A nanobody against a phage gp6-like head-tail connector protein

Our starting design is a 120-residue nanobody, modelled against a largely helical surface of a phage gp6-like head-tail connector protein.

Target sequence: MMKEEVILELLKLQLGISTSIRDKILKSKIKSSISELKNVQGLKLNPERSDHVDFVVDYAAYRYKSGDVENMPRHLQWRLHNLIMGGAQ

Starting binder: QVQLQESGGGLVQAGGSLRLSCAASGRTFGIKGMAWFRQTPGKEREFVAAIRWGDGTTLYADSVKGRLTISRGNAKNTVSLQMNVLKPDDTAVYYCAALVEPGGRSTFYWGQGTQVTVSS

Structure prediction before any mutation:
Amino acid sequence: MMKEEVILELLKLQLGISTSIRDKILKSKIKSSISELKNVQGLKLNPERSDHVDFVVDYAAYRYKSGDVENMPRHLQWRLHNLIMGGAQ
Amino acid sequence: QVQLQESGGGLVQAGGSLRLSCAASGRTFGIKGMAWFRQTPGKEREFVAAIRWGDGTTLYADSVKGRLTISRGNAKNTVSLQMNVLKPDDTAVYYCAALVEPGGRSTFYWGQGTQVTVSS
């Protein structure tokens, strides 16, 4: 299962955050990232796929760092496209 | 590819100690940190501890603070989890994880786990 709590700690490791002070905002970014990927971008998230988990972490990290930027950057768009099409690979 | 191998699990009585180890092998260039998680049957996987490679900063779950210590081993790409004053609630499969970031893309590798059983 893709669990928000596991993703939170992977995200904290990726971002270099060693405290729990930011947990609420990080969880918010994780939740919104998952929701967008599922409901807007059409990725059928599979918690058993490590590449899906890795992408959720990287996208949540991007959204946390960028604050005001709503649009997914090009390199993440291409990666997402490949994940959506990746059943053919 | 990175392979992670946990070791040091076993059966111990409550109040006892164990030392877990995790060794990373393969293409280990770019490891940024390692972590321990644990899981019991029927429950969700939970965070235990993490350590960053760059500055050595550690992070612990509240439930284990003061009893468990993560440290980097002298051997390359090895972490240890010293587990003291063990409780039956610490019974779980303990998984090692590693973050690798070649090219700015995060990849998390996971070990197969090692069983820790704490009897009352």
């Amino acid at each position: 299962m893709m669990k928000e709590e596991v993703i939170l700690e992977l995200l904290k490791l990726q971002l270099g955050i060693s405290t729990s002070i930011r947990d609420k905002i990080l969880k918010s970014k994780i939740k919104s990232s998952i929701s967008e990927l599922k409901n807007v971008q059409g990725l059928k998230l599979n918690p058993e796929r490590s590449d899906h988990v890795d992408f959720v972490v990287d996208y949540a990290a991007y959204r946390y760092k960028s604050g005001d930027v709503e649009n997914m950057p090009r390199h993440l768009q291409w990666r997402l496209h490949n994940l959506i099409m990746g059943g053919a690979q | 590819q990175v392979q992670l191998q946990e070791s040091g699990g076993g059966l111990v009585q409550a109040g006892g100690s164990l030392r877990l180890s995790c060794a990373a092998s393969g293409r280990t260039f770019g490891i940024k940190g390692m972590a321990w998680f644990r899981q019991t049957p029927g429950k969700e996987r939970e965070f235990v501890a993490a350590i960053r490679w760059g500055d050595g900063t550690t992070l612990y779950a509240d439930s284990v603070k003061g009893r468990l210590t993560i440290s980097r081993g002298n051997a390359k790409n090895t972490v240890s989890l010293q587990m003291n004053v063990l409780k039956p609630d610490d019974t779980a499969v303990y998984y090692c994880a590693a973050l690798v970031e070649p090219g700015g893309r995060s990849t998390f590798y996971w070990g197969q786990g090692t069983q820790v059983t704490v009897s009352s």

Numbering runs sequentially along each chain, not by an antibody scheme. All structures and outcomes here are computed, and none has been confirmed by experiment.

The binder's framework residues Phe37, Phe47 and Trp110 cover a helical patch formed by target Val6, Glu9 and Leu10. In CDR2, Arg52, Thr57 and Leu59 meet the target stretch from Lys12 to Ser18. In CDR3, Leu99 rests on target Leu13 and Gln14, Ser106 hydrogen-bonds to target Asp58, and Phe108 lies against target Leu10 and Val57. Each round mutates the binder and is compared with the working design, the best so far.

Problem 1. True or false: p.Ile51Ser, p.Leu99Tyr and p.Arg105Tyr together weaken predicted binding.

Solution. True, and greatly. Position 51 still only grazes target Leu13, and Tyr99 keeps the leucine's contacts, but Tyr105 gives up the packing on target Arg79. Hydrogen bonding to target Asp58 passes from binder Ser106 to Thr107, which suggests that CDR3 has slipped. No single mutation can be blamed.

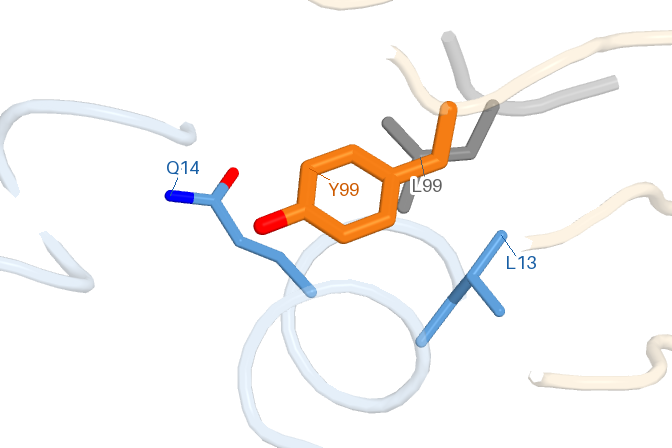
The p.Leu99Tyr site beside target Leu13 and Gln14, with the old side chain gray, the new one orange and target residues blue. Dashes in these pictures mark polar contacts in a single prediction; the text goes by what most predictions agree on, which may be fewer bonds.

Problem 2. Do p.Leu59Tyr, p.Leu99Pro and p.Ser106Lys leave predicted affinity intact?

Solution. No, it drops sharply, and the binder finds no reliable placement. All three original residues touch the target, so there are several possible causes.

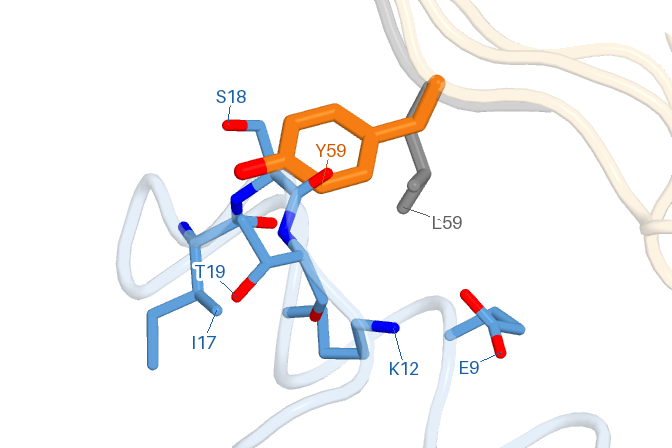
The p.Leu59Tyr variant laid onto the earlier pose, near target Glu9, Lys12 and Ser18.

Problem 3. Is predicted binding lower or higher after p.Thr57Leu?

Solution. Neither; it is essentially the same. The longer CDR2 side chain reaches beyond target Ser18 to Gly16 and Ile17, and binder Ala50 and Arg52 settle against target Leu13. The extra packing brings no clear benefit, so Thr57 stays.

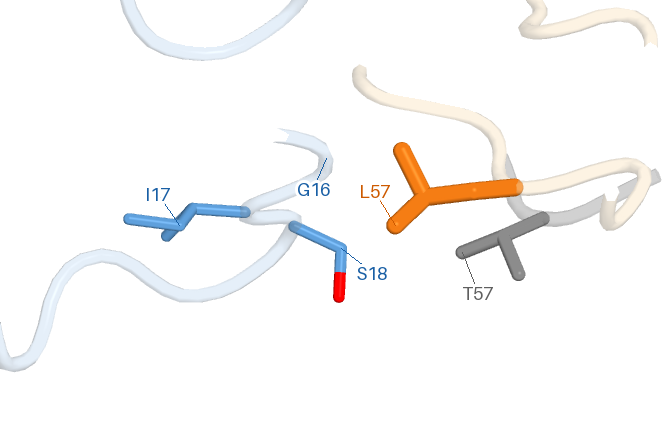
The p.Thr57Leu site with target Gly16, Ile17 and Ser18.

Problem 4. Are p.Ala50Pro, p.Leu99Tyr and p.Ser106Thr predicted to strengthen or weaken binding?

Solution. To weaken it severely, leaving the pose uncertain. Proline could distort the strand at the start of CDR2, and threonine's methyl group could crowd the approach to target Asp58, but these possibilities are not separated.

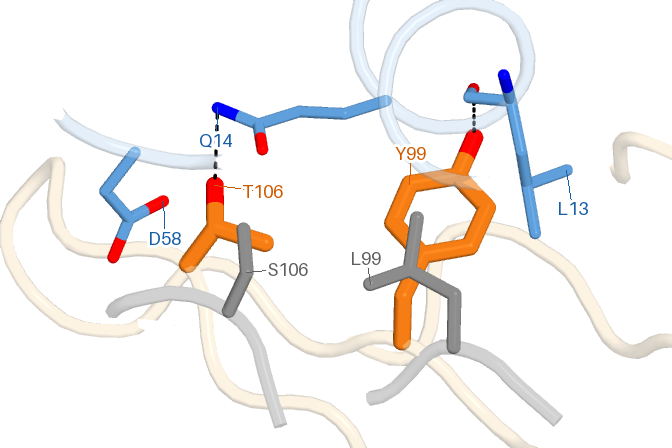
The p.Ser106Thr and p.Leu99Tyr sites with target Leu13, Gln14 and Asp58.

Problem 5. True or false: p.Ser106Lys alone weakens predicted binding.

Solution. True, by a wide margin, and no dependable pose emerges. Lysine might seem a natural partner for target Asp58, but serine already bonds to it through both backbone and side chain. That close fit probably depends on a small hydroxyl group, for which a long charged chain is a poor substitute.

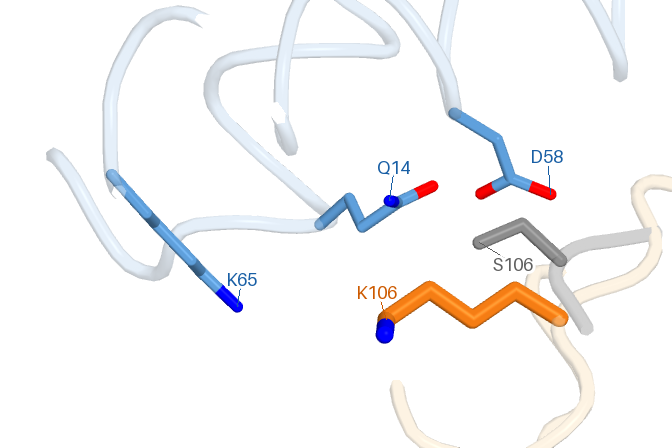
The p.Ser106Lys site with target Gln14, Asp58 and Lys65.

Problem 6. Does p.Leu59Arg leave predicted affinity intact?

Solution. It does more: predicted affinity increases. Arginine keeps leucine's packing on target Lys12 and Ser18, while adding a salt bridge to Glu9 and hydrogen bonds to the backbones of Glu9 and Ile17. These apparently outweigh the nearby positive charge of Lys12. Arg59 enters the working design.

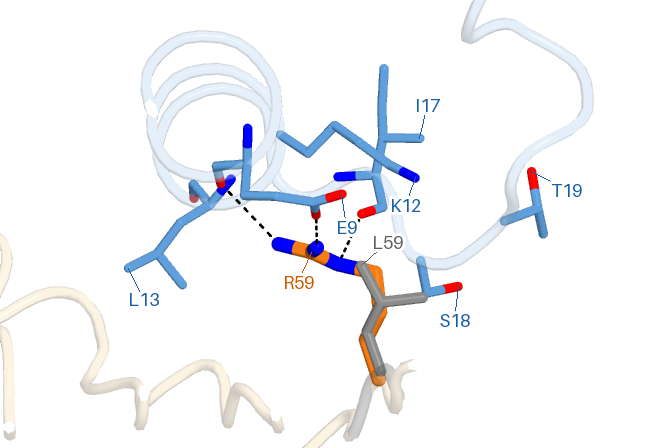
The p.Leu59Arg site among target Glu9, Lys12, Ile17 and Ser18.

Problem 7. Is predicted binding lower or higher after p.Gly33Lys, p.Leu99Trp and p.Arg105Gln?

Solution. Much lower, with no trustworthy pose. Positions 33 in CDR1 and 99 in CDR3 both face target Leu13, so enlarging them together may crowd it, though Gln105 could also contribute.

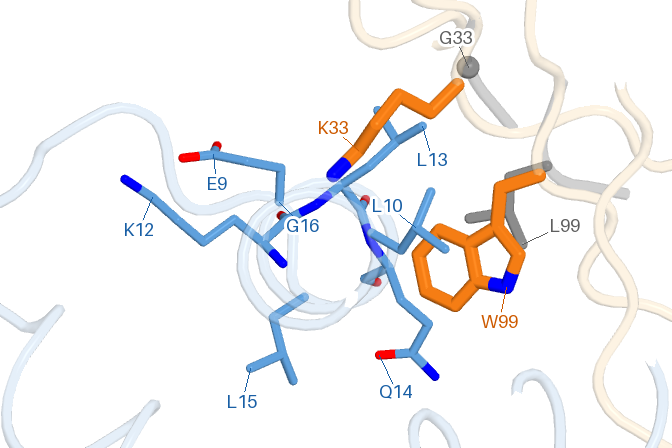
The p.Leu99Trp and p.Gly33Lys sites laid onto the earlier pose, around target Leu13 and Gln14.

Problem 8. Is p.Ala50Phe predicted to strengthen or weaken binding?

Solution. To weaken it greatly. Ala50 only brushes target Leu13, which might suggest a gap to fill, yet with phenylalanine the binder no longer docks convincingly. There is probably too little room for a ring.

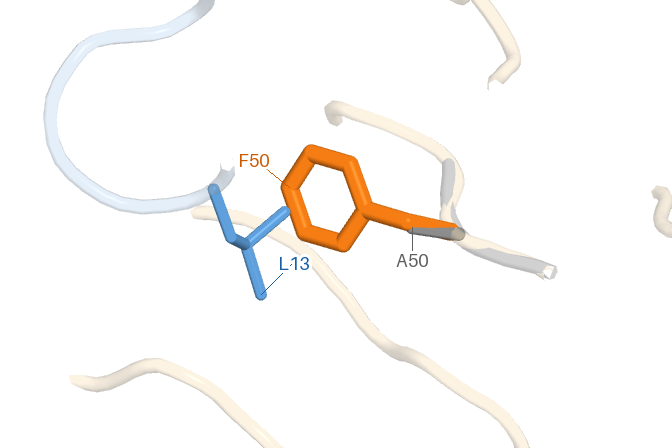
The p.Ala50Phe variant laid onto the earlier pose, beside target Leu13.

Problem 9. True or false: p.Arg59Lys, p.Arg105Trp and p.Ser106Arg weaken predicted binding.

Solution. True, heavily, and the placement becomes unreliable. Lysine keeps the charge at 59 but lacks arginine's broad hydrogen-bonding group. Since the serine facing target Asp58 and the arginine against target Arg79 also change, we cannot judge lysine by itself.

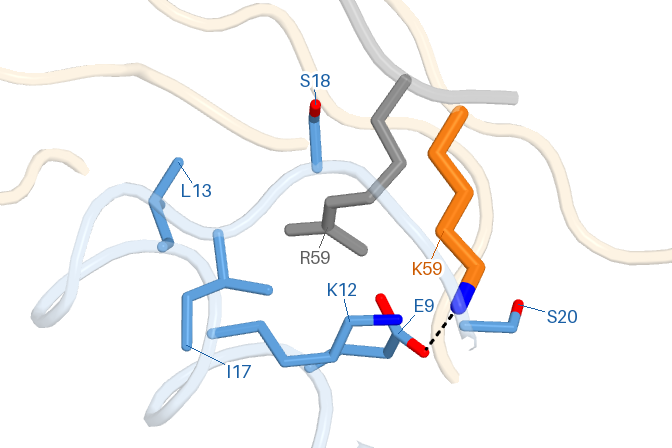
The p.Arg59Lys site with target Glu9, Lys12, Ile17 and Ser18.

Problem 10. Do p.Gly33Met, p.Arg105Glu and p.Thr107Lys leave predicted affinity intact?

Solution. No, it drops. Glu105 removes the like-charge pairing with target Arg79 but forms no salt bridge, and Lys107 hardly reaches target Asp54. Binder Met33 and Phe108 gain packing on target Leu13. However, binder Phe37 leaves target Val6, Arg52 leaves target Gly16, and Arg59 loses its bond to the target's Glu9 backbone. Those losses seem to dominate.

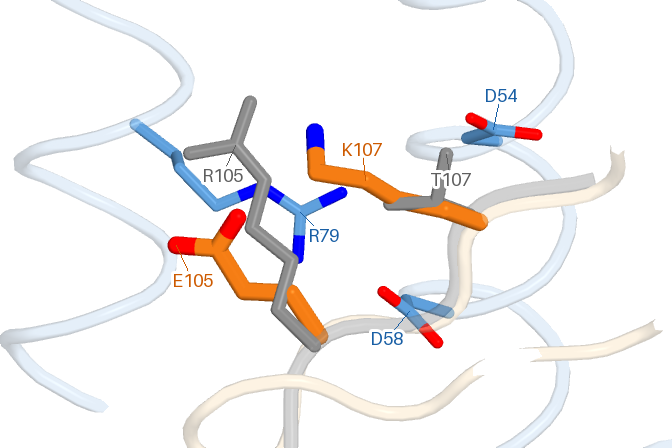
The p.Arg105Glu and p.Thr107Lys sites with target Asp54, Asp58 and Arg79.

Problem 11. Is predicted binding lower or higher after p.Thr107His?

Solution. Higher. Histidine, like threonine, only skims target Asp54, but the neighbouring binder Phe108 now packs against that aspartate. The benefit may therefore be indirect, through a better-seated CDR3. We keep His107.

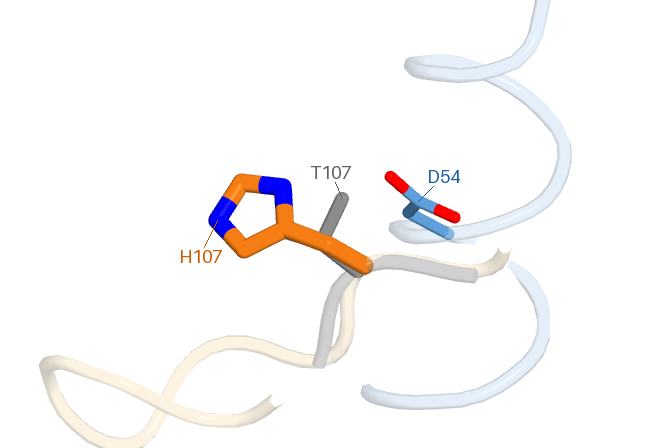
The p.Thr107His site beside target Asp54.

Problem 12. Are p.Thr58Val, p.Ser106Asp and p.Phe108Pro predicted to strengthen or weaken binding?

Solution. To weaken it drastically, with no settled pose. Binder Thr58 is marginal to the interface, but Asp106 would set a negative charge against target Asp58, and Pro108 removes both an aromatic ring and a backbone hydrogen-bond donor. Either CDR3 change is a plausible cause.

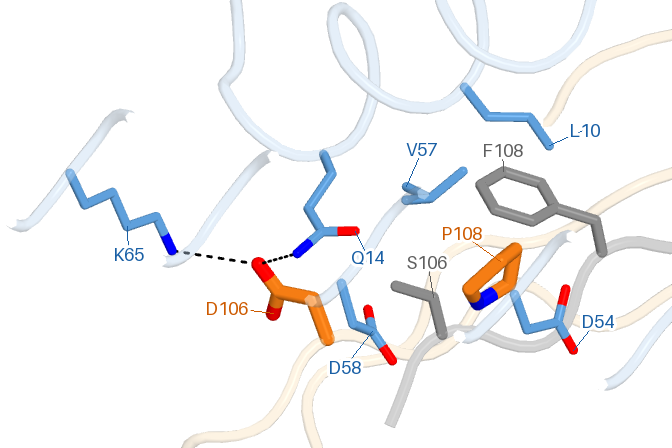
The p.Phe108Pro and p.Ser106Asp sites with target Leu10, Asp54, Val57 and Asp58.

Problem 13. True or false: p.Phe29Ser, p.Glu101Gln and p.Gly104Ser weaken predicted binding.

Solution. False; the modelled binding is stronger. Position 29 in CDR1 has no stable target contact before or after, and Ser104 in CDR3 merely grazes target Asp58. Hydrogen bonds that the working design makes to target Gln14, from binder Glu101 and Lys32, actually disappear. The contacts do not explain this gain. All three mutations go forward together.

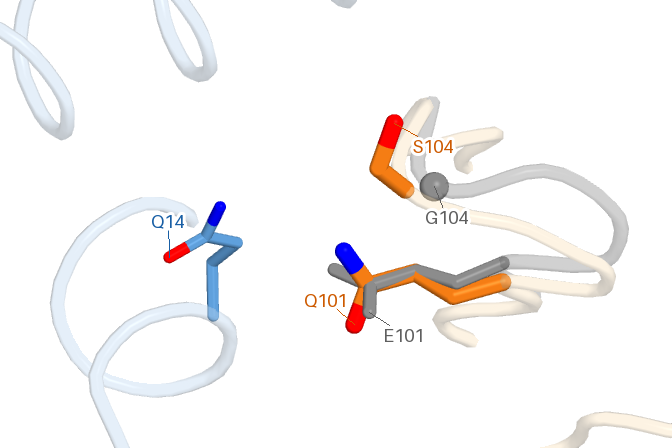
The p.Glu101Gln and p.Gly104Ser sites with target Gln14.

Problem 14. Do p.Thr57Ser, p.Leu99Trp and p.Arg105Met leave predicted affinity intact?

Solution. Yes, it is about the same. Ser57 loses a faint contact with target Ser18, Trp99 keeps the packing on target Leu13 and Gln14, and Met105 lies against target Arg79 without the like charge. Binder Arg52 gains hydrogen bonds to the target backbone at Leu13 and Gln14, as does binder His107 to target Asp54. Position 99 can evidently hold a large ring in this setting, but without a net gain the working design stands.

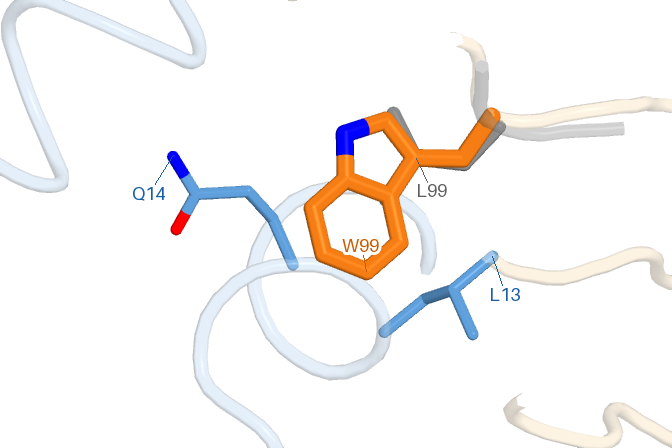
The p.Leu99Trp site with target Leu13 and Gln14.

Problem 15. Is predicted binding lower or higher after p.Phe108Leu?

Solution. Far lower. Leucine still touches target Leu10 and keeps the backbone bond to Asp54, but loses the packing on Asp54 and Val57. Binder Phe37 and Trp110 also lose hold of target Leu10. The phenyl ring seems to support a whole hydrophobic cluster that the smaller side chain cannot maintain.

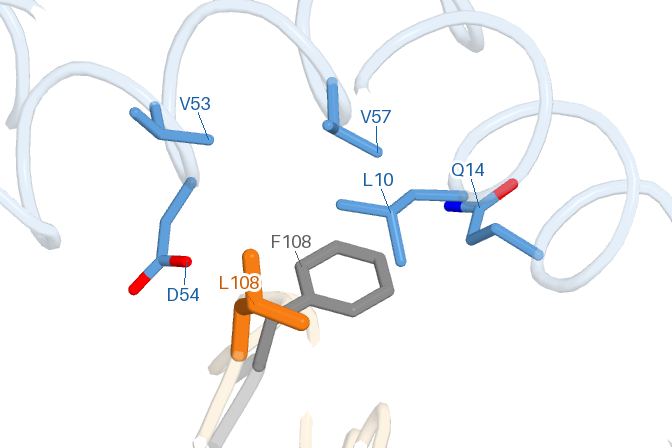
The p.Phe108Leu site with target Leu10, Asp54 and Val57.

Problem 16. Are p.Thr57Leu, p.Arg59Trp and p.Ser104His predicted to strengthen or weaken binding?

Solution. To weaken it greatly. Leu57 finds no lasting contact, Trp59 trades arginine's polar network for packing on target Gln14, and His104 lies near target Lys3 instead of Asp58, suggesting a reoriented binder. Losing Arg59 is a likely contributor, though it is not tested alone.

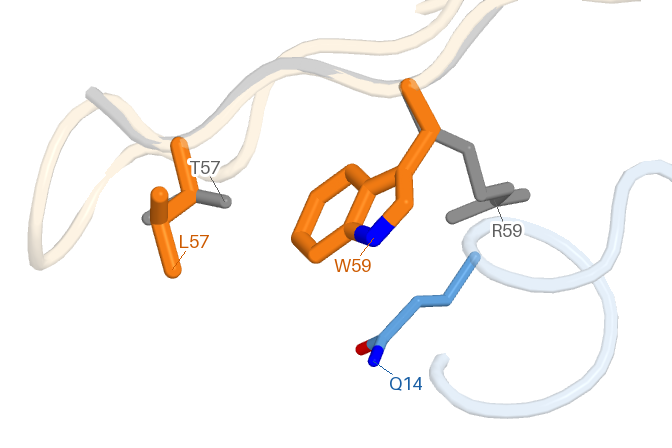
The p.Arg59Trp and p.Thr57Leu sites with target Gln14, the old binder laid onto the new pose.

The best design overall comes from round 13 and carries p.Phe29Ser, p.Leu59Arg, p.Glu101Gln, p.Gly104Ser and p.Thr107His. It is predicted to bind far better than the start, with a confidently modelled interface that also includes a salt bridge from binder Glu44 to target Lys3.

Final binder: QVQLQESGGGLVQAGGSLRLSCAASGRTSGIKGMAWFRQTPGKEREFVAAIRWGDGTTRYADSVKGRLTISRGNAKNTVSLQMNVLKPDDTAVYYCAALVQPGSRSHFYWGQGTQVTVSS

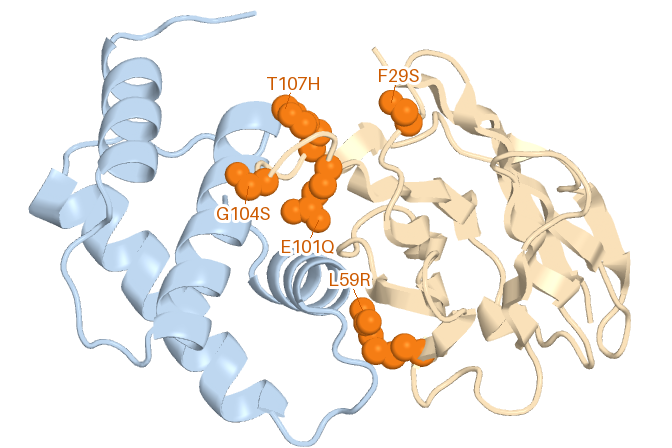
The final complex, with the target pale blue, the binder pale orange and side chains that differ from the start as orange spheres.

So what does this target want? The predictions favor an aromatic cover over target Val6, Leu10 and Val57, supplied by binder Phe37, Trp110 and especially Phe108. They favor arginine at binder position 59, to engage target Glu9 and the nearby backbone, and serine at 106, to meet target Asp58. Histidine is preferred to threonine at 107, and leucine at 99 suffices to cover target Leu13 and Gln14.

They argue against a bulky ring at binder position 50, lysine at 106 and shrinking Phe108 to leucine. Extra packing from position 57 brings no clear predicted gain, nor does any tested combination that removes the positive charge at 105.